The target was the divalent-cation tolerance protein CutA from Sphingomonadaceae.

Target sequence: MSDIALLQTTFGTAEEAEAVARVLVEEGLAACVNVMASCTSIFHWKDAVQTEVETPVLFKTSMARALALRDRLIELHSYDLPMIELWPAAATEDGARWIEETLAR

Starting nanobody, numbered sequentially along the chain: QVQLQESGGGLVQAGGSLRLSCAASGTDDGLHLMGWYRQAPGKEREFVATITRRGTTIYADSVKGRFTISRDNAKNTVYLQMNSLKPEDTAVYYCAVYLRGFRGRLYWGQGTQVTVSS

Predicted structure:
Amino acid sequence: MSDIALLQTTFGTAEEAEAVARVLVEEGLAACVNVMASCTSIFHWKDAVQTEVETPVLFKTSMARALALRDRLIELHSYDLPMIELWPAAATEDGARWIEETLAR
Amino acid sequence: QVQLQESGGGLVQAGGSLRLSCAASGTDDGLHLMGWYRQAPGKEREFVATITRRGTTIYADSVKGRFTISRDNAKNTVYLQMNSLKPEDTAVYYCAVYLRGFRGRLYWGQGTQVTVSS
């Protein structure tokens, strides 16, 4: 097992999620992006509990590019305060190699 | 509210060119991502091109090399130069613009018809 980096965020629409994913793959910051089925988000905003539909996205990249991916994702995201989670994950040796080779393009 | 004015569609022969534009009004803030989608009769809307504020461009494989997306940030306008048009490019073309905000906002244009005759 070799470590890769995972980043997760949500977008307000599937269209934005896909557009940002395409940019981050094209810029060589993400090797693969999973745009998921919509979710229900429940949160506090302006003293009330809000319920919204969002599109969750999982980005897969190398440990070396994780912070650059995060910073670019913040810049591209349309939210004023996007919630972005970053963590290392063990991948298969072949999976980690594919990520490294894909990012070297 | 943000309003989008699309123009530049029409009828053209195969091999010809068209330039679409989409101007956004009704916002003081600069626009974020901008792009183009299209929908042919009986088909789902599909991605055509996207451009970031800094100018990174992404194209669907079917249009790469023939279409060019560009933007003028001072005018809040996105363009799609369509060259070497094919009958399969016939569709209603929609601009999409993103405005930053609490959850962001995605705005769609009304659509402009592009018809490519053989």
């Amino acid at each position: 097992m070799s470590d890769i980096a995972l980043l997760q965020t949500t977008f307000g629409t599937a269209e934005e999620a896909e557009a940002v994913a395409r940019v981050l793959v094209e810029e060589g910051l993400a090797a693969c992006v999973n745009v998921m089925a919509s979710c229900t988000s429940i949160f506090h905003w302006k003293d009330a509990v809000q319920t919204e539909v969002e599109t969750p996205v999982l980005f897969k990249t190398s440990m070396a590019r994780a912070l650059a991916l995060r910073d670019r994702l913040i810049e591209l995201h349309s939210y004023d305060l996007p919630m972005i989670e970053l963590w290392p994950a063990a991948a298969t040796e072949d999976g980690a190699r594919w990520i490294e080779e894909t990012l070297a393009r | 509210q943000v309003q989008l004015q699309e123009s530049g569609g029409g009828l053209v022969q195969a091999g010809g060119s068209l330039r679409l534009s989409c101007a956004a009004s009704g916002t003081d803030d600069g626009l974020h991502l901008m792009g183009w989608y299209r929908q042919a009769p009986g088909k789902e809307r599909e991605f055509v091109a996207t451009i970031t504020r800094r100018g990174t461009t992404i194209y669907a494989d079917s249009v790469k090399g023939r279409f060019t997306i560009s933007r003028d940030n001072a005018k809040n306008t996105v363009y799609l130069q369509m060259n070497s048009l094919k009958p399969e490019d016939t569709a209603v073309y929609y601009c999409a613009v993103y405005l930053r905000g609490f959850r962001g906002r995605l705005y769609w244009g009304q659509g402009t018809q592009v018809t490519v005759s053989s």

Nothing was measured in a lab: every structure and every effect described here is a computer prediction.

The first candidate carried T50L+R100T+G101L+G104S, and its predicted binding was far weaker than that of the template (the best design so far, here the starting nanobody). No reliable pose emerged. In the template's CDR3, R100 had rested on the target's S78 and hydrogen-bonded to the backbone of Y79, while G101 paired backbone to backbone with S78 and D80. The binder's T50 and G104 had only grazed the target. Disturbing that CDR3 grip was a plausible cause, though the edits could not be separated.

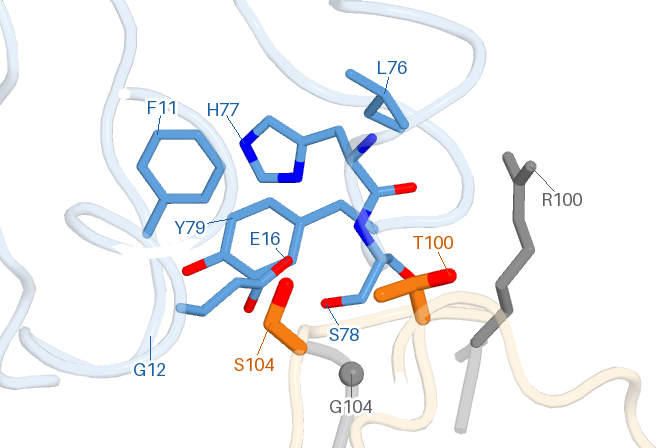
R100T and G104S on the template's pose near the target's H77, S78 and Y79, with old side chains gray, new ones orange and target residues blue. These views use one predicted model apiece and draw its polar contacts as dashes; the text counts only contacts that most of the models share.

My read on R100W was a probable large loss in predicted affinity. This edit alone left the complex without a convincing pose. Arginine had reached a target backbone oxygen with a flexible, positively charged arm, a job that a rigid, bulky tryptophan presumably could not do.

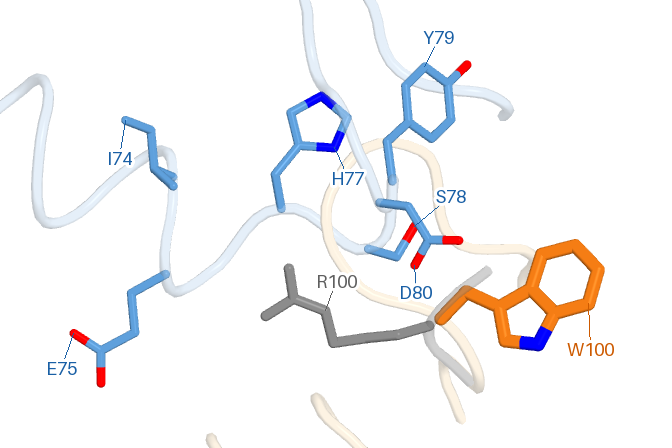
R100W placed on the template's pose, beside the target's H77, S78 and Y79.

Relative to the template, G101I+F102I seemed to strongly disfavor the modelled complex, and no pose could be trusted. In CDR3, F102 had lain against the target's W45 and, like G101, bonded to D80 through its backbone. Adjacent β-branched residues may have restricted the loop's shape, but neither could be blamed individually.

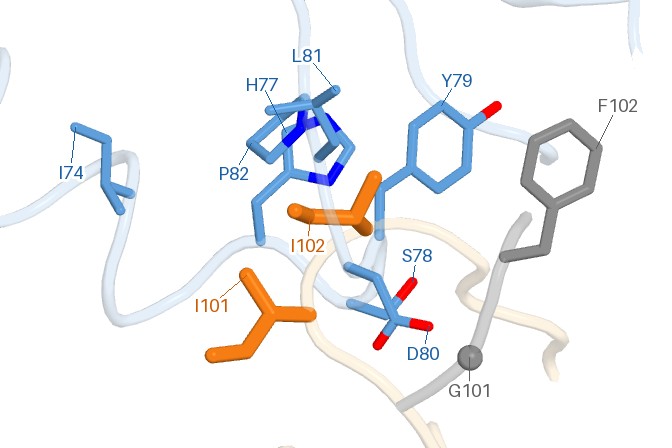
G101I and F102I placed on the template's pose, near the target's S78, Y79 and D80.

With T52P+G101N, predicted affinity was preserved, and the template stayed. N101 kept the backbone pairing with the target's S78 and D80, so glycine was not essential there. In CDR2, proline gave up most of T52's packing against the target's V23 and L76. The binder's R54 and T56 picked up contacts with the target's R72, E26 and E27, perhaps compensating.

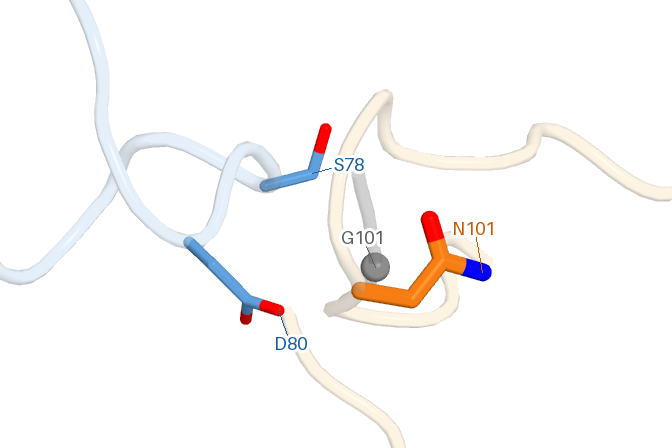
G101N beside the target's S78 and D80.

The R54T+R103Q candidate was predicted to bind far more weakly than the template, and had no dependable pose. R54, in CDR2, had formed a salt bridge with the target's E75 despite sitting near the like-charged R72. R103, in CDR3, had lain along the target's E52 and Y79 and bonded to the backbone of V53. Removing positive charges that faced acidic residues was a likely cost.

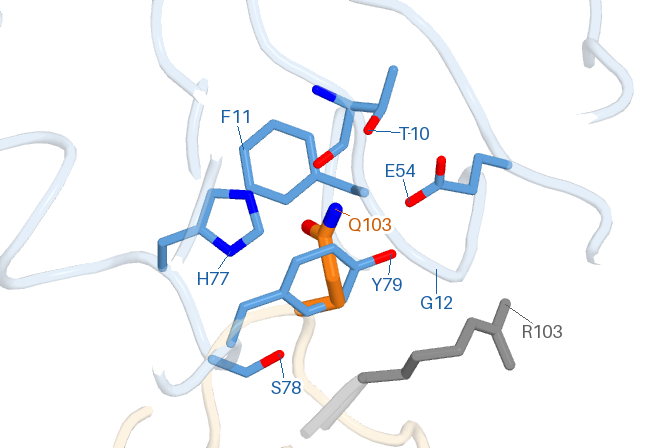
R103Q placed on the template's pose, near the target's E54 and Y79.

For R54E+F102I+R103F+L106N, the prediction pointed to a large loss in affinity, again with no settled pose. The same arginines were gone, and a glutamate now occupied the position that had faced the target's E75, inviting repulsion. The edits also replaced the ring that had met the target's W45 and the CDR3 leucine that had covered its E15. Any of these could have contributed.

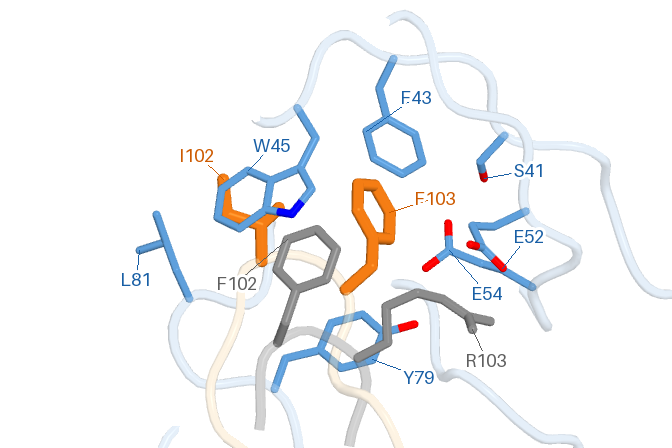
R103F and F102I with the target's F43, W45, E52, E54 and Y79.

I58V seemed to favor the predicted complex, and this candidate became the template. Valine, one carbon smaller, sat in CDR2 against the same helical target residues as isoleucine: R22, V23 and E26. The new contacts were in CDR3, where R100 bonded to the backbone of the target's I74 and R103 met F43. The smaller side chain may have let the nanobody settle differently, though the local contacts did not explain the gain.

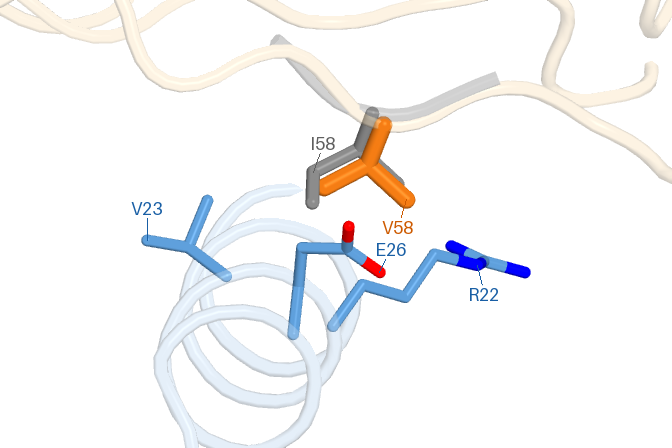
I58V against the target's R22, V23 and E26.

With L99I+G104K, predicted affinity fell sharply. Neither CDR3 position had done more than brush the target, and the new lysine found no lasting partner. Yet the binder's R100 lost its bond to the target's I74, and F102 lost its bond to D80. These peripheral residues probably helped shape the loop for their neighbors.

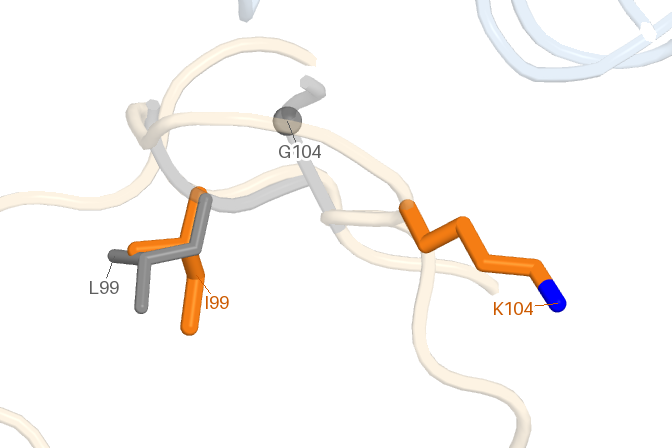
G104K and L99I, with the template laid onto the candidate's pose and no target residue close enough to draw.

Binding of R100Y+G101Q was computed to be far weaker than the template's, with no credible pose. By now R100 had been bonding to the backbone of the target's I74, H77 and Y79, and tyrosine could hardly reproduce that spread. This echoed the tryptophan result, although glutamine at 101 may also have contributed.

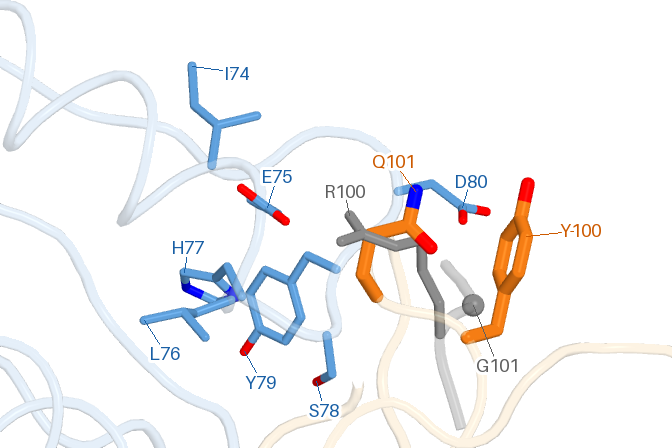
R100Y and G101Q placed on the template's pose, along the target's I74 to D80.

I read L33N+F102Y as a probable large drop in predicted affinity. The nanobody adopted a different pose. In CDR1, L33 had packed against the target's V20, whereas asparagine bonded to the backbone of S78. Y102 lay among the target's F43, W45 and M83 but lacked the old bond to D80. The new contacts apparently did not make up for the original arrangement.

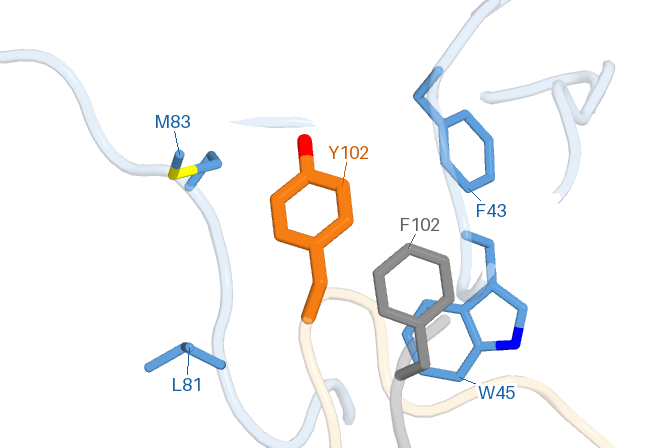
F102Y near the target's F43, W45 and M83, with the template laid onto the candidate's pose.

T57R seemed to leave the modelled complex unaffected and was not kept. Threonine and arginine alike only skimmed the target's E26 from this CDR2 position. A positive charge near an acidic residue brought no evident benefit when no salt bridge formed.

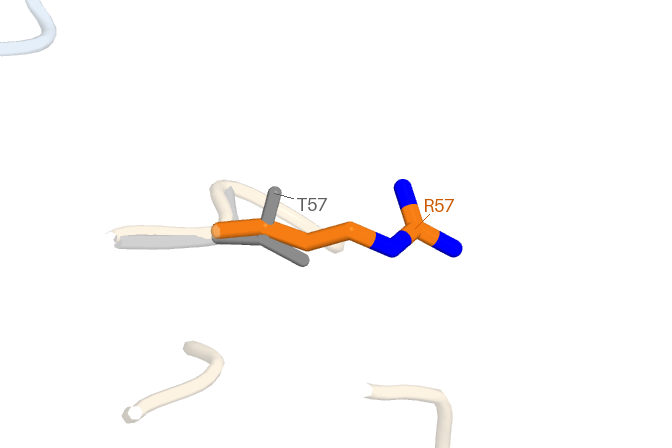
T57R, with no target residue close enough to draw.

With F102P, predicted affinity held steady, so the template was unchanged. Proline lost both the packing against the target's W45 and the backbone bond to D80, and only lightly touched Y79 and D80. The aromatic ring was thus dispensable, perhaps because proline stiffened CDR3 enough to offset the missing contacts.

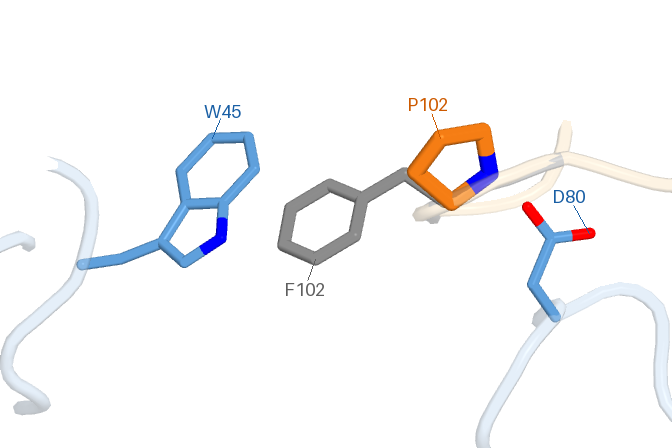
F102P beside the target's W45 and D80.

The R100I candidate was expected to bind far more weakly than the template. Isoleucine has no side-chain hydrogen-bond donor, and the bonds to the target's I74, H77 and Y79 vanished, leaving glancing contact with S78 and D80. The binder's Y98 also lost its bond to the target's E16. A target helix ends around L76, where backbone oxygens would suit a positive donor, which may explain why neither isoleucine nor tryptophan could stand in.

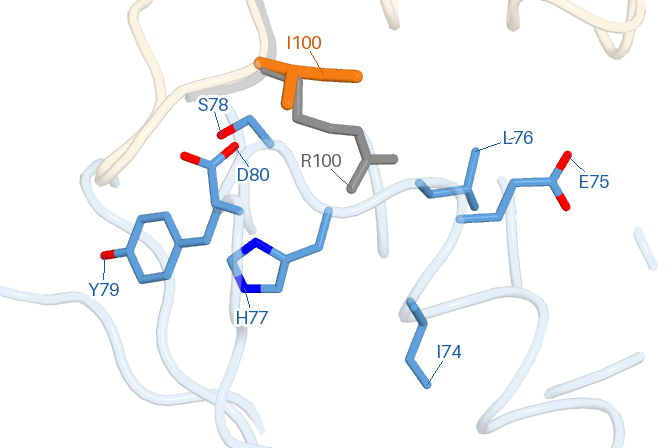
R100I beside the target's I74, H77, S78 and Y79.

My read on H32P+Y98F was a probable gain in predicted affinity, and it became the template. In CDR1, proline gave up histidine's bonds to the backbone of the target's E75, L76 and H77 but still packed against L76. In CDR3, phenylalanine dropped tyrosine's bond to the target's E16 and lay across both E15 and E16. The binder's L106 regained contact with E15, while R100 lost its bond to Y79. Better packing may have outweighed the lost hydrogen bonds, but neither edit was tested alone.

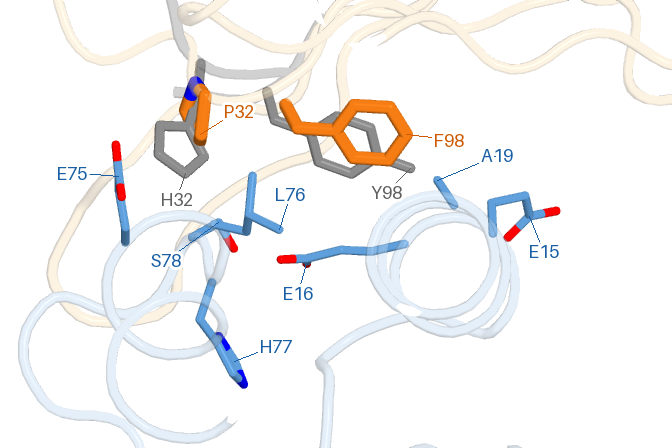
Y98F and H32P with the target's E15, E16, A19 and L76.

L33I+R103L+G104T+L106H seemed to strongly disfavor the predicted complex, leaving no reliable pose. In the template, R103 had formed a salt bridge with the target's E54 and rested against F43 and Y79. Leucine could not supply that charge. The edits also altered the residues covering the target's A19, V20 and E15 and replaced a loop glycine, so the cause remained uncertain.

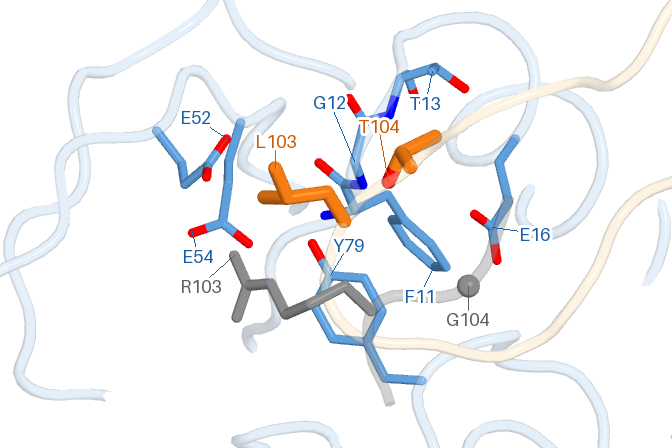
R103L and G104T placed on the template's pose, near the target's E52, E54 and Y79.

With L99V+R100K+F102P+R105A, predicted affinity climbed, and these CDR3 edits were all carried forward. Lysine kept arginine's bonds to the backbone of the target's I74, E75 and H77, consistent with a need for a flexible, positive donor. P102 packed against the target's W45, and G101 added a bond to D80. V99 and A105, like their predecessors, hardly touched the target. The loop may have fitted better as a whole, but no single edit could be credited.

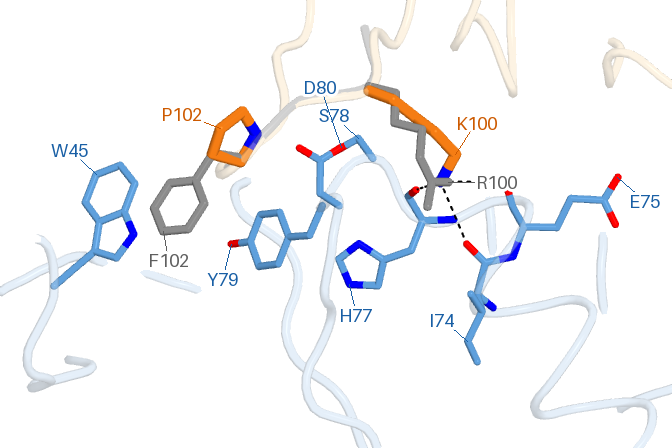
R100K and F102P with the target's W45, I74, E75, H77 and D80.

Predicted binding for L33F+G101Y+G104N+A105S was far weaker than the template's, and no trustworthy pose emerged. L33 had sat against the target's small A19 and V20, and G101 had run tight along S78 and D80. Aromatic rings could have crowded either site, and the loss of G104 may have altered the loop too.

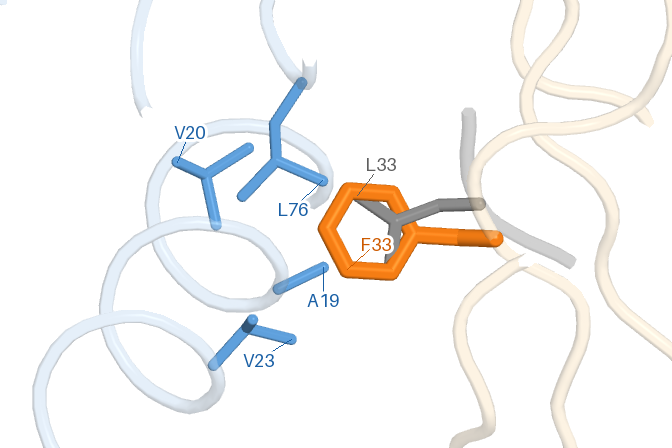
L33F beside the target's A19, V20, V23 and L76.

For D28G+T57A+K100R+G101I, the prediction suggested a loss in affinity. Positions 28, in CDR1, and 57, in CDR2, made little or no contact before or after. Arginine at 100 bonded to the target's Y79 in place of I74, keeping E75 and H77. I101 retained the backbone pairing with the target's S78 and D80 but lacked glycine's extra bond to D80, while P102 gained contact there. This reshuffling did not clearly explain the decline.

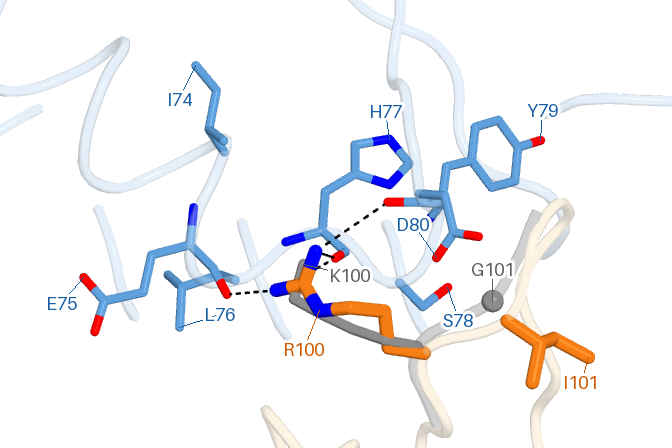
K100R and G101I along the target's I74 to D80.

Relative to the template, T50N+R54Y seemed to disfavor the modelled complex. In CDR2, asparagine gained a bond to the backbone of the target's A19, but tyrosine made no lasting contact. The salt bridge to the target's E75 disappeared, as did the bond from the binder's T52 to the target's R72. Those losses plausibly outweighed the new bond.

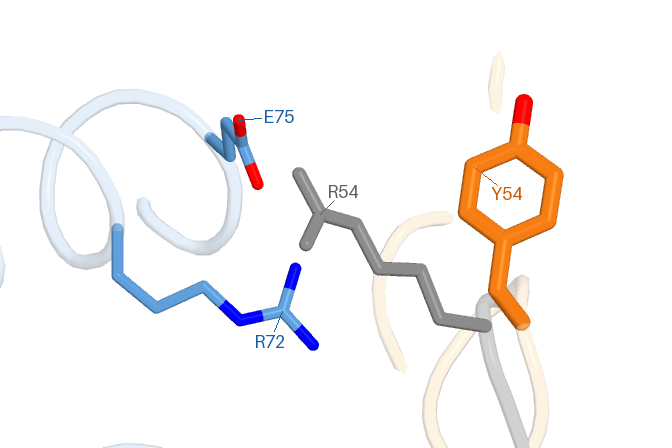
R54Y near the target's R72 and E75.

The best design overall combined H32P, I58V, Y98F, L99V, R100K, F102P and R105A. It was predicted to bind far better than the starting nanobody, with a confidently modelled interface.

Final sequence: QVQLQESGGGLVQAGGSLRLSCAASGTDDGLPLMGWYRQAPGKEREFVATITRRGTTVYADSVKGRFTISRDNAKNTVYLQMNSLKPEDTAVYYCAVFVKGPRGALYWGQGTQVTVSS

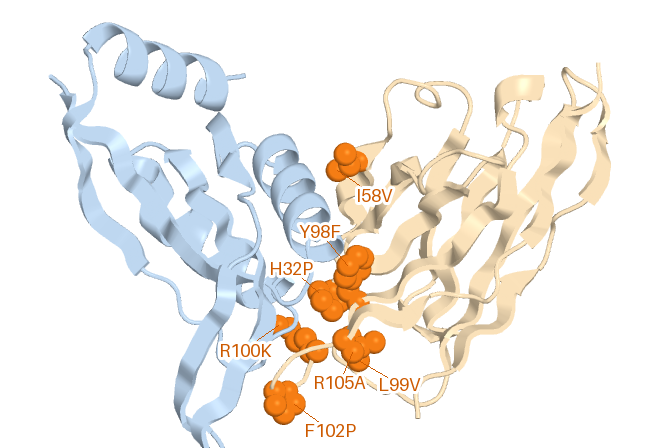
The final complex, with the target pale blue, the binder pale orange and side chains that differ from the start as orange spheres.

For this target, the predictions favored a binder that grips the backbone from I74 to D80. The clearest preference was for a long, positive hydrogen-bond donor at binder position 100, lysine or arginine, rather than a hydrophobic or aromatic residue. Position 101 paired with the target's S78 and D80 through its backbone, with glycine the safest choice, though not the only one tolerated. Proline was sufficient at 102, against the target's W45.

The predictions also favored keeping the binder's R54 and R103 opposite the target's E75 and E54. Along the target's helices, they favored mostly compact, nonpolar packing: the binder's P32 on L76, L33 on A19 and V20, V58 on R22, V23 and E26, and F98 across E15, E16 and A19. Candidates that replaced R54, R103, L33 or G104 all fared worse, although always alongside other edits, so those are changes to avoid on circumstantial evidence.